User: My target is a ricin-type beta-trefoil lectin protein from Actinoplanes, possibly just one domain: MIVQRHWWNGSSTARFRRDVYIRSDGFQWDVLVQIGGTAGRYRVQECPGRGSALIVADAWRGSNEDWQELEPQAAAG

My starting antibody Fv is: VH: QVQLQQSGAELVKPGASVKLSCKASGYTFTRSSMNWVRQRPEQGLEWIGWIYPENGRTQYNEKFKGKATLTTDTSSSTAYMQLSRLTSEDSAVYFCARGYNGFAMGYWGQGTLVTVSA VL: DIVMTQSPATLSVTPGDRVSLSCRASQSVSSVLHWYQQKSHESPRLLIKYAKTLESGIPSRFSGSGSGSDFTLSINSVEPEDVGVYYCQNSFGLVDTFGAGTKLELK

The predicted pose of the binder on its target:
């Protein structure tokens, strides 16, 4: 799986830092949500396609934080 | 079609351990988390934990740390939960449930009754 | 851990009533909140995911609303088959938690 999109909530405190990734291999899609930065714990949710992954990623980001999109890098995890 | 087939009822004595199974079919087993949920008689649902079969990562409800151990066998698409040092408080129905589409539990096994009796 | 508080504990209704079931989270869960129905002697059934999205095959009389920490499940015209226990569940973050449930029963 290769990272397609990546957001983070701008938190400088690792405990509150959240990262949301959309990943794909060209056929399959998922969303990875991570708490505590790159060394932190995470969950992965399989998605039927890119559109579903965008909806899930949006729900995880919500409207109450200063989320920033970052350039895609190797997937956290 | 997604199916989760759970192992049969267990009657065990206090202090024993039991290992419950949940055989999955109809989806890619390694790409979805498997949840375990307890329901004691006439009680609500209690989330025990999840396991992500691709890498064996787990997360537990603190209440069940030391009580429950989640594992998988990816070659047989089967999830397992071991319950240790059983007491009468552990008598319950235990469900497995597949996380799907935003970690919602869209597919549930039929449940396994565990009865702990002296 | 996020605590999910459901109210009321029991709701007695007459068929045709419009009813609302409340779920409150101890901290924001964004919209990552799901609703389940459990009928007697059955496994739970997913009704609504992400606070508002009706699961395939669920009757349109069910709807969900809210975001953040306050959520509502509504049934716009209760039918006798809706008797059962309704649970909310958050999956925001790494852990899942269920509310204690609301029992829906006929008068």

How does it sit?

Reply: The structures and binding outcomes here are computational estimates, and none has been measured. Numbering is sequential along each chain. The antibody covers the target strand from R41 to E46, with light-chain D96 pairing with target R43, and heavy-chain R31 and R98 with target E46. Light-chain loops also rest on the target helix bearing V56, A59 and W60.

User: Heavy-chain G99 in CDR-H3 grazes target Q45, and light-chain S31 in CDR-L1 grazes target A59. Is the G99E+S31V mutant worse at binding than the start?

Reply: No, it's predicted to be better, and becomes the working design. The glutamate forms a salt bridge with target R43, and the valine packs against target A59. Either could explain the gain.

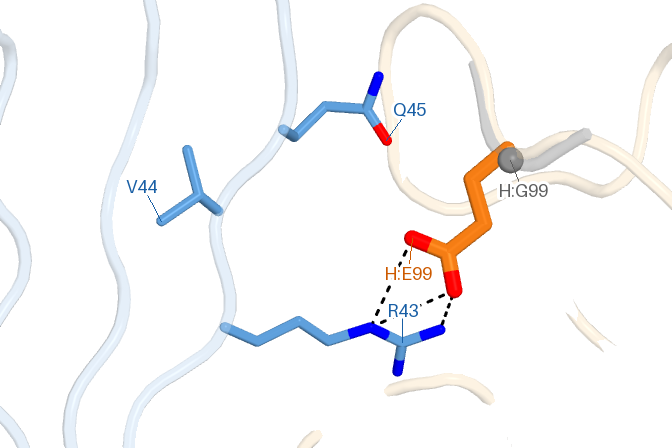
Heavy-chain G99E, with the old side chain gray, the new one orange, and target R43, V44 and Q45 blue. Each close-up shows one of several predicted models, with close polar atoms joined by dashes; a bond that most other predictions lack is treated as absent in the text.

User: Light-chain G93 in CDR-L3 now only brushes target I35, R43 and W60. Would G93M make the binder better?

Reply: Probably, yes, so it is kept. Methionine lies against target R18, I35 and W60, plausibly filling a largely nonpolar gap, while its backbone hydrogen-bonds to target R43.

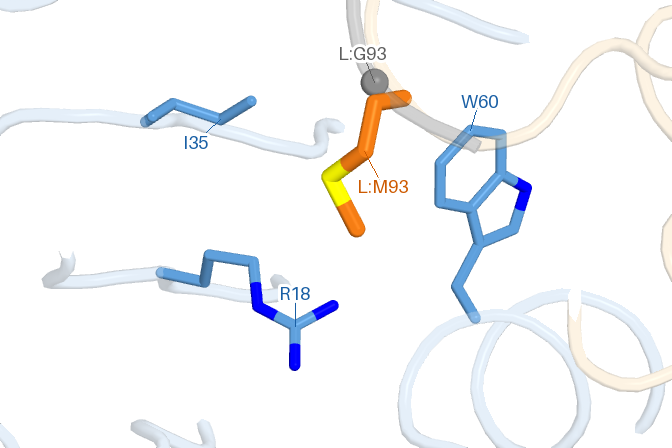
Light-chain G93M with target R18, I35 and W60.

User: Heavy-chain Y52 in CDR-H2 rests on target V44. So if I introduce Y52G, does binding go down?

Reply: Yes, predicted binding drops sharply. Glycine makes no lasting contact, probably leaving that hydrophobic valine uncovered.

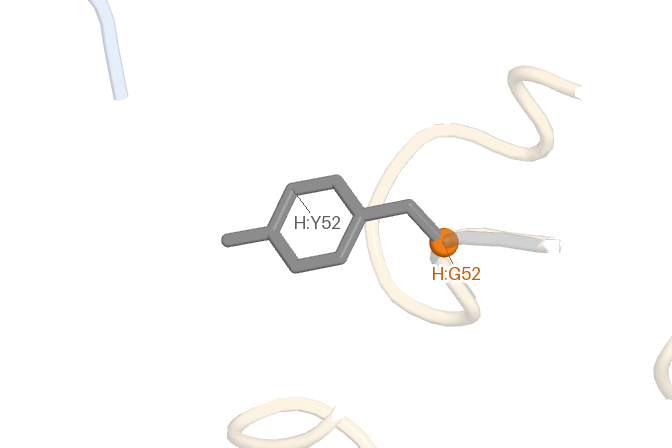
Heavy-chain Y52G, with the old binder laid onto the new pose.

User: Heavy-chain N55 hydrogen-bonds to target Y42, while heavy-chain Y100 meets target Q45, E46 and P48. Does N55R+Y100L raise, lower or preserve binding?

Reply: It lowers predicted binding greatly. Arginine reaches the backbone of target G77 instead, and leucine has no stable contact. Either lost grip could be responsible.

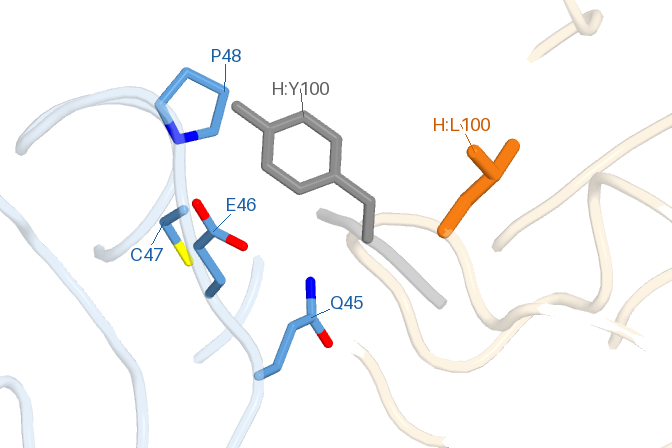
Heavy-chain Y100L with target Q45, E46, C47 and P48.

User: Light-chain V32 touches target A59 and W60, and light-chain Y50 in CDR-L2 touches target V56 and A59. Verdict on V32A+Y50K?

Reply: Strongly detrimental, as modelled. No reliable pose emerges, so poorer packing on the helix is only a guess.

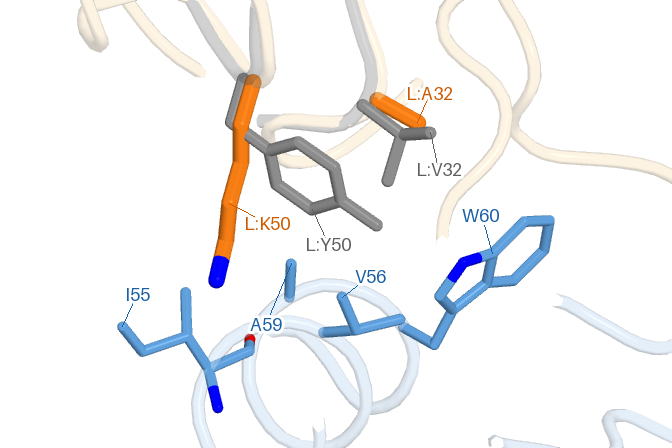
Light-chain V32A+Y50K overlaid on the earlier pose, with target I55, V56, A59 and W60.

User: Heavy-chain F103 nestles among target V33, R43, Q45 and W60, and light-chain D96 pairs with target R43. Is F103L+D96Q worse than the working design?

Reply: Yes, it's predicted to be far worse, with an uncertain pose. Losing the ring, the negative charge or both may be the cause.

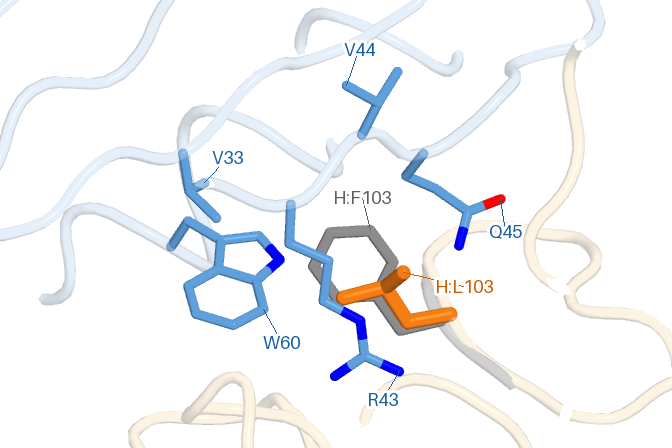
Heavy-chain F103L overlaid on the earlier pose, with target V33, R43, Q45 and W60.

User: Heavy-chain Y52 covers target V44, and light-chain L94 lies against target I35, R41, Y42 and R43. Would Y52T+L94Y improve the binder?

Reply: Probably not; it looks much worse. Threonine only skims the strand, and the new tyrosine retains just target I35, suggesting a poorer fit at both sites.

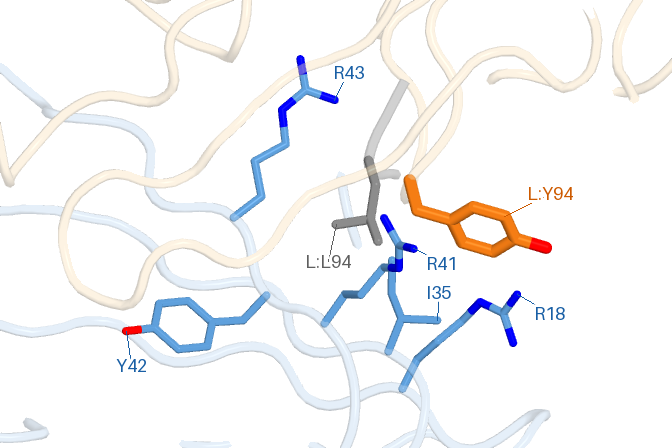
Light-chain L94Y with target I35, R41, Y42 and R43.

User: Light-chain F92 leans on target W60, and light-chain L94 on that patch around target I35. If I introduce F92V+L94E, does binding go down?

Reply: Yes, computed binding drops steeply. The mutant can't be placed confidently, though burying a charge or losing aromatic packing could be costly.

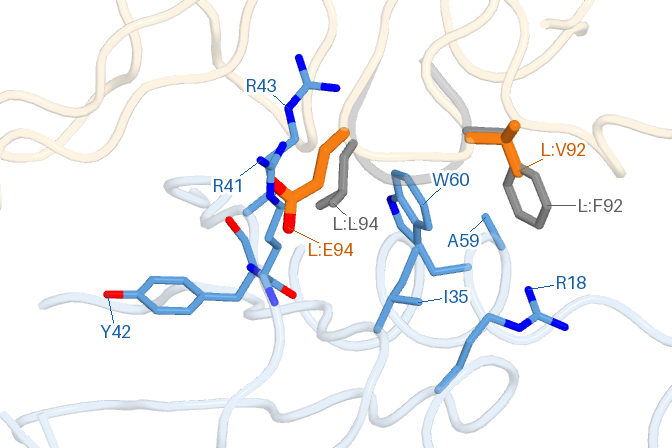
Light-chain F92V+L94E overlaid on the earlier pose, with target I35, R41, R43 and W60.

User: Heavy-chain R31 in CDR-H1 now hydrogen-bonds to target Q28 and the W29 backbone, touches E46 and forms a salt bridge with D30. Does R31F raise, lower or preserve binding?

Reply: It lowers predicted binding markedly. The pose is unresolved, but phenylalanine cannot supply those polar bonds, which likely matters.

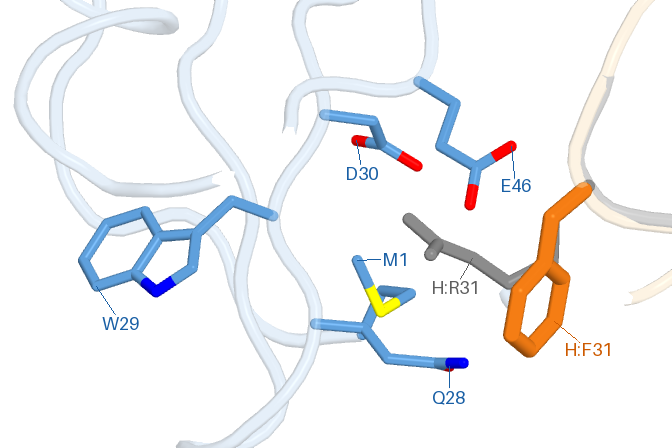
Heavy-chain R31F overlaid on the earlier pose, with target Q28, W29, D30 and E46.

User: Heavy-chain Y52 sits on target V44, and heavy-chain R98 pairs with target E46. Verdict on Y52H+R98G?

Reply: Detrimental, by prediction. Histidine hardly reaches target Y42 and V44, glycine gives up the salt bridge, and heavy-chain Y100 loses its hold. All may contribute.

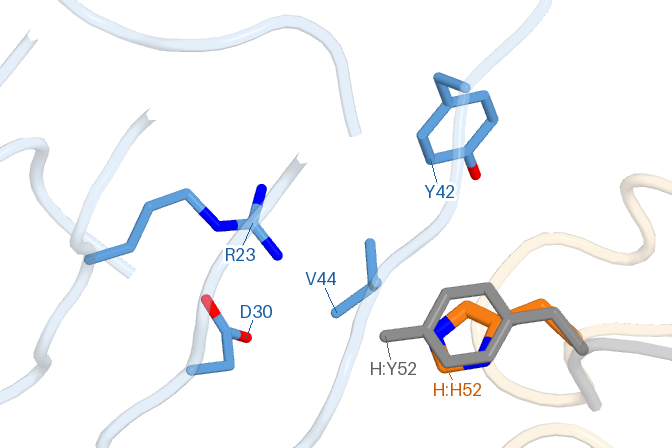
Heavy-chain Y52H with target R23, D30, Y42 and V44.

User: Light-chain Y50 meets target V56 and A59, and light-chain L94 meets target I35 and R41 through R43. Is Y50R+L94Q worse at binding?

Reply: Yes, far worse in the prediction, with no dependable pose. Polar replacements may suit these surfaces poorly, but their effects can't be separated.

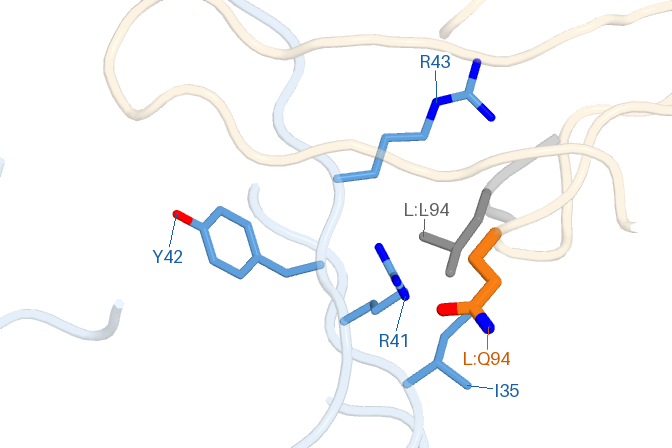
Light-chain L94Q with target I35, R41, Y42 and R43.

User: Back to heavy-chain R31 and its bonds to target Q28, W29 and D30. Would R31M make the binder better?

Reply: Probably not; it looks far worse, and its placement is unclear. Methionine is long and flexible too, so arginine's charged, hydrogen-bonding tip seems to be what counts.

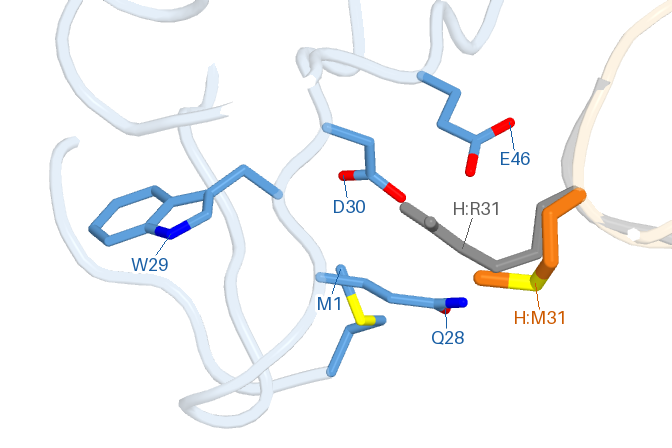
Heavy-chain R31M with target Q28, W29, D30 and E46.

User: If I introduce heavy-chain Y52S, removing the ring over target V44, does binding go down?

Reply: Yes, it's expected to drop a lot. Serine finds no steady partner, suggesting that a hydroxyl cannot stand in for the ring.

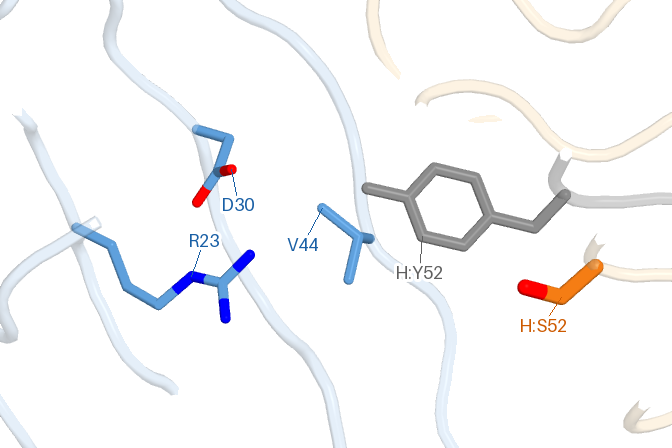
Heavy-chain Y52S with target R23, D30 and V44.

User: Heavy-chain R57 in CDR-H2 packs against and hydrogen-bonds to target Y42. Consider R57L. Does it raise, lower or preserve binding?

Reply: It raises predicted binding and joins the working design. Leucine keeps the packing without the hydrogen bond, so nonpolar contact with that ring appears sufficient.

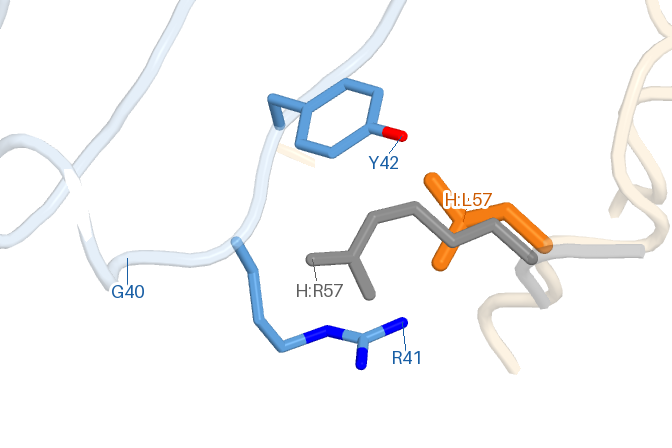
Heavy-chain R57L with target G40, R41 and Y42.

User: Light-chain L94 still covers target I35 and R41 through R43, while light-chain V95 grazes target R43. Verdict on L94S+V95I?

Reply: Detrimental, as computed. Serine makes only glancing contacts and isoleucine adds nothing evident. Lost leucine packing is a plausible cause, though it isn't isolated.

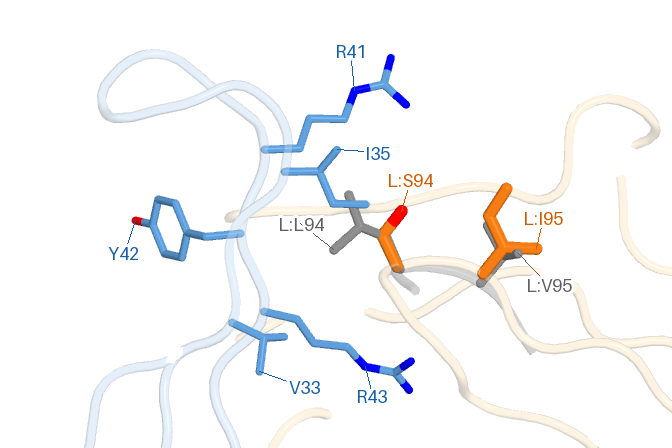
Light-chain L94S+V95I with target I35, R41, Y42 and R43.

User: Light-chain Y50 now lies on target I55, V56 and A59, while light-chain F92 only brushes target R18 and W60. Is Y50G+F92Y worse than the working design?

Reply: No, it's predicted to be better, and both substitutions are kept. Glycine lets go of the helix, but the new tyrosine packs against target W60 and hydrogen-bonds to its backbone. Heavy-chain E99 also gains a hydrogen bond to target Q45. These gains may outweigh the loss, though neither substitution can be credited alone.

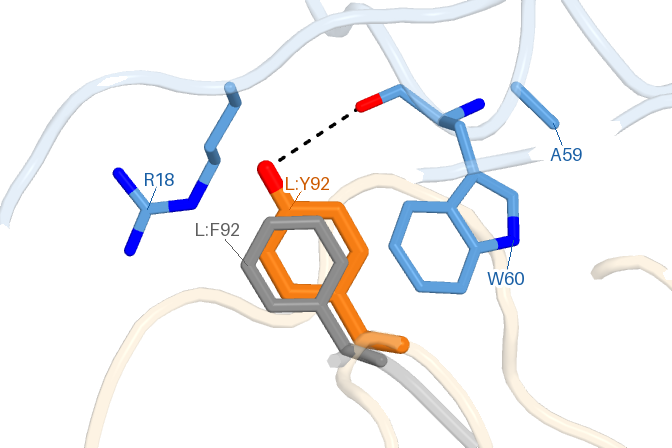
Light-chain F92Y with target R18, A59 and W60.

User: Heavy-chain N101 in CDR-H3 bonds through its backbone to target Q45 and E46, and touches P48. Does N101L raise, lower or preserve binding?

Reply: It lowers modelled binding substantially. Leucine keeps the bond to target Q45 and meets C47 and P48, but loses the E46 bond. Heavy-chain E99 and Y100 also release target Q45, so asparagine may help shape the loop.

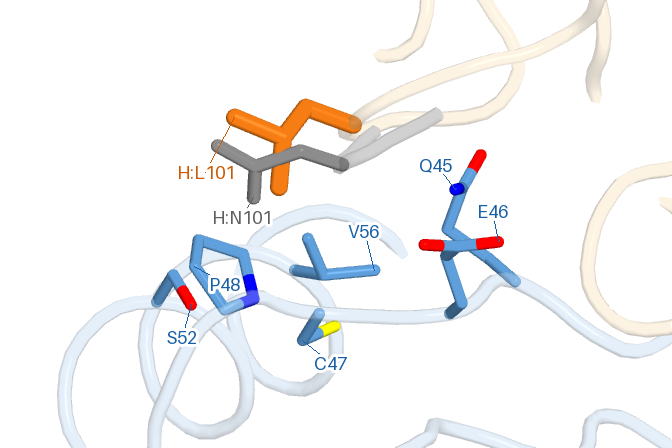
Heavy-chain N101L with target Q45, E46, C47 and P48.

User: Heavy-chain R31 now bonds to target Q28, W29 and E46, and light-chain D96 pairs with target R43. Verdict on R31Y+D96W?

Reply: Severely detrimental, by prediction. There is no trustworthy pose, but trading salt bridges for bulky neutral rings is a likely reason.

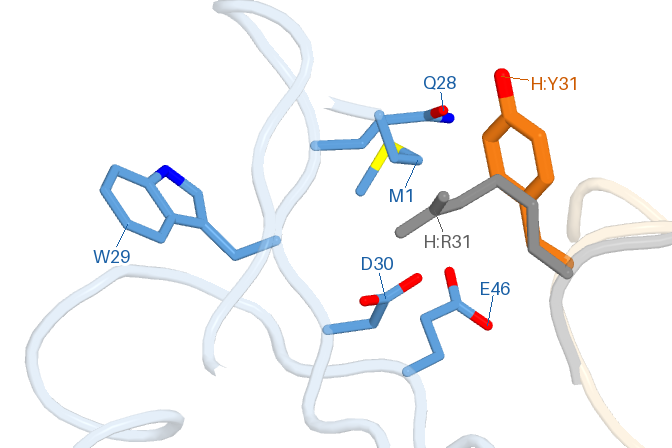
Heavy-chain R31Y overlaid on the earlier pose, with target Q28, W29, D30 and E46.

User: Which design comes out best?

Reply: The one carrying heavy-chain R57L+G99E and light-chain S31V+Y50G+F92Y+G93M. It is predicted to bind far better than the start, with a confidently modelled interface: VH: QVQLQQSGAELVKPGASVKLSCKASGYTFTRSSMNWVRQRPEQGLEWIGWIYPENGLTQYNEKFKGKATLTTDTSSSTAYMQLSRLTSEDSAVYFCAREYNGFAMGYWGQGTLVTVSA VL: DIVMTQSPATLSVTPGDRVSLSCRASQSVSVVLHWYQQKSHESPRLLIKGAKTLESGIPSRFSGSGSGSDFTLSINSVEPEDVGVYYCQNSYMLVDTFGAGTKLELK

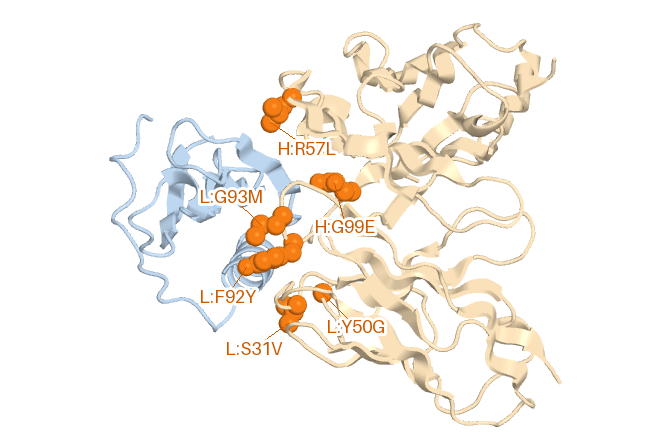
The final complex, with the target pale blue, the binder pale orange and side chains that differ from the start as orange spheres.

User: What does this target want from a binder?

Reply: The predictions favor matched charges along the target strand: acidic heavy-chain E99 and light-chain D96 at target R43, and basic heavy-chain R31 and R98 near target E46. Heavy-chain Y100 and N101 add backbone hydrogen bonds there.

Around these they favor close packing, with aromatic rings at heavy-chain 52 and 103, leucine at heavy-chain 57 against target Y42, and hydrophobic light-chain M93 and L94 over target I35. Light-chain V31, V32 and Y92 hold the helix, and in that setting the ring at light-chain 50 is dispensable.

The clearest things to avoid, each seen in single substitutions, are hydrophobic replacements for heavy-chain R31, tiny residues at heavy-chain 52 and leucine at heavy-chain 101. Replacing light-chain L94 or D96, or heavy-chain F103, also looks unfavorable, though that evidence comes only from paired substitutions.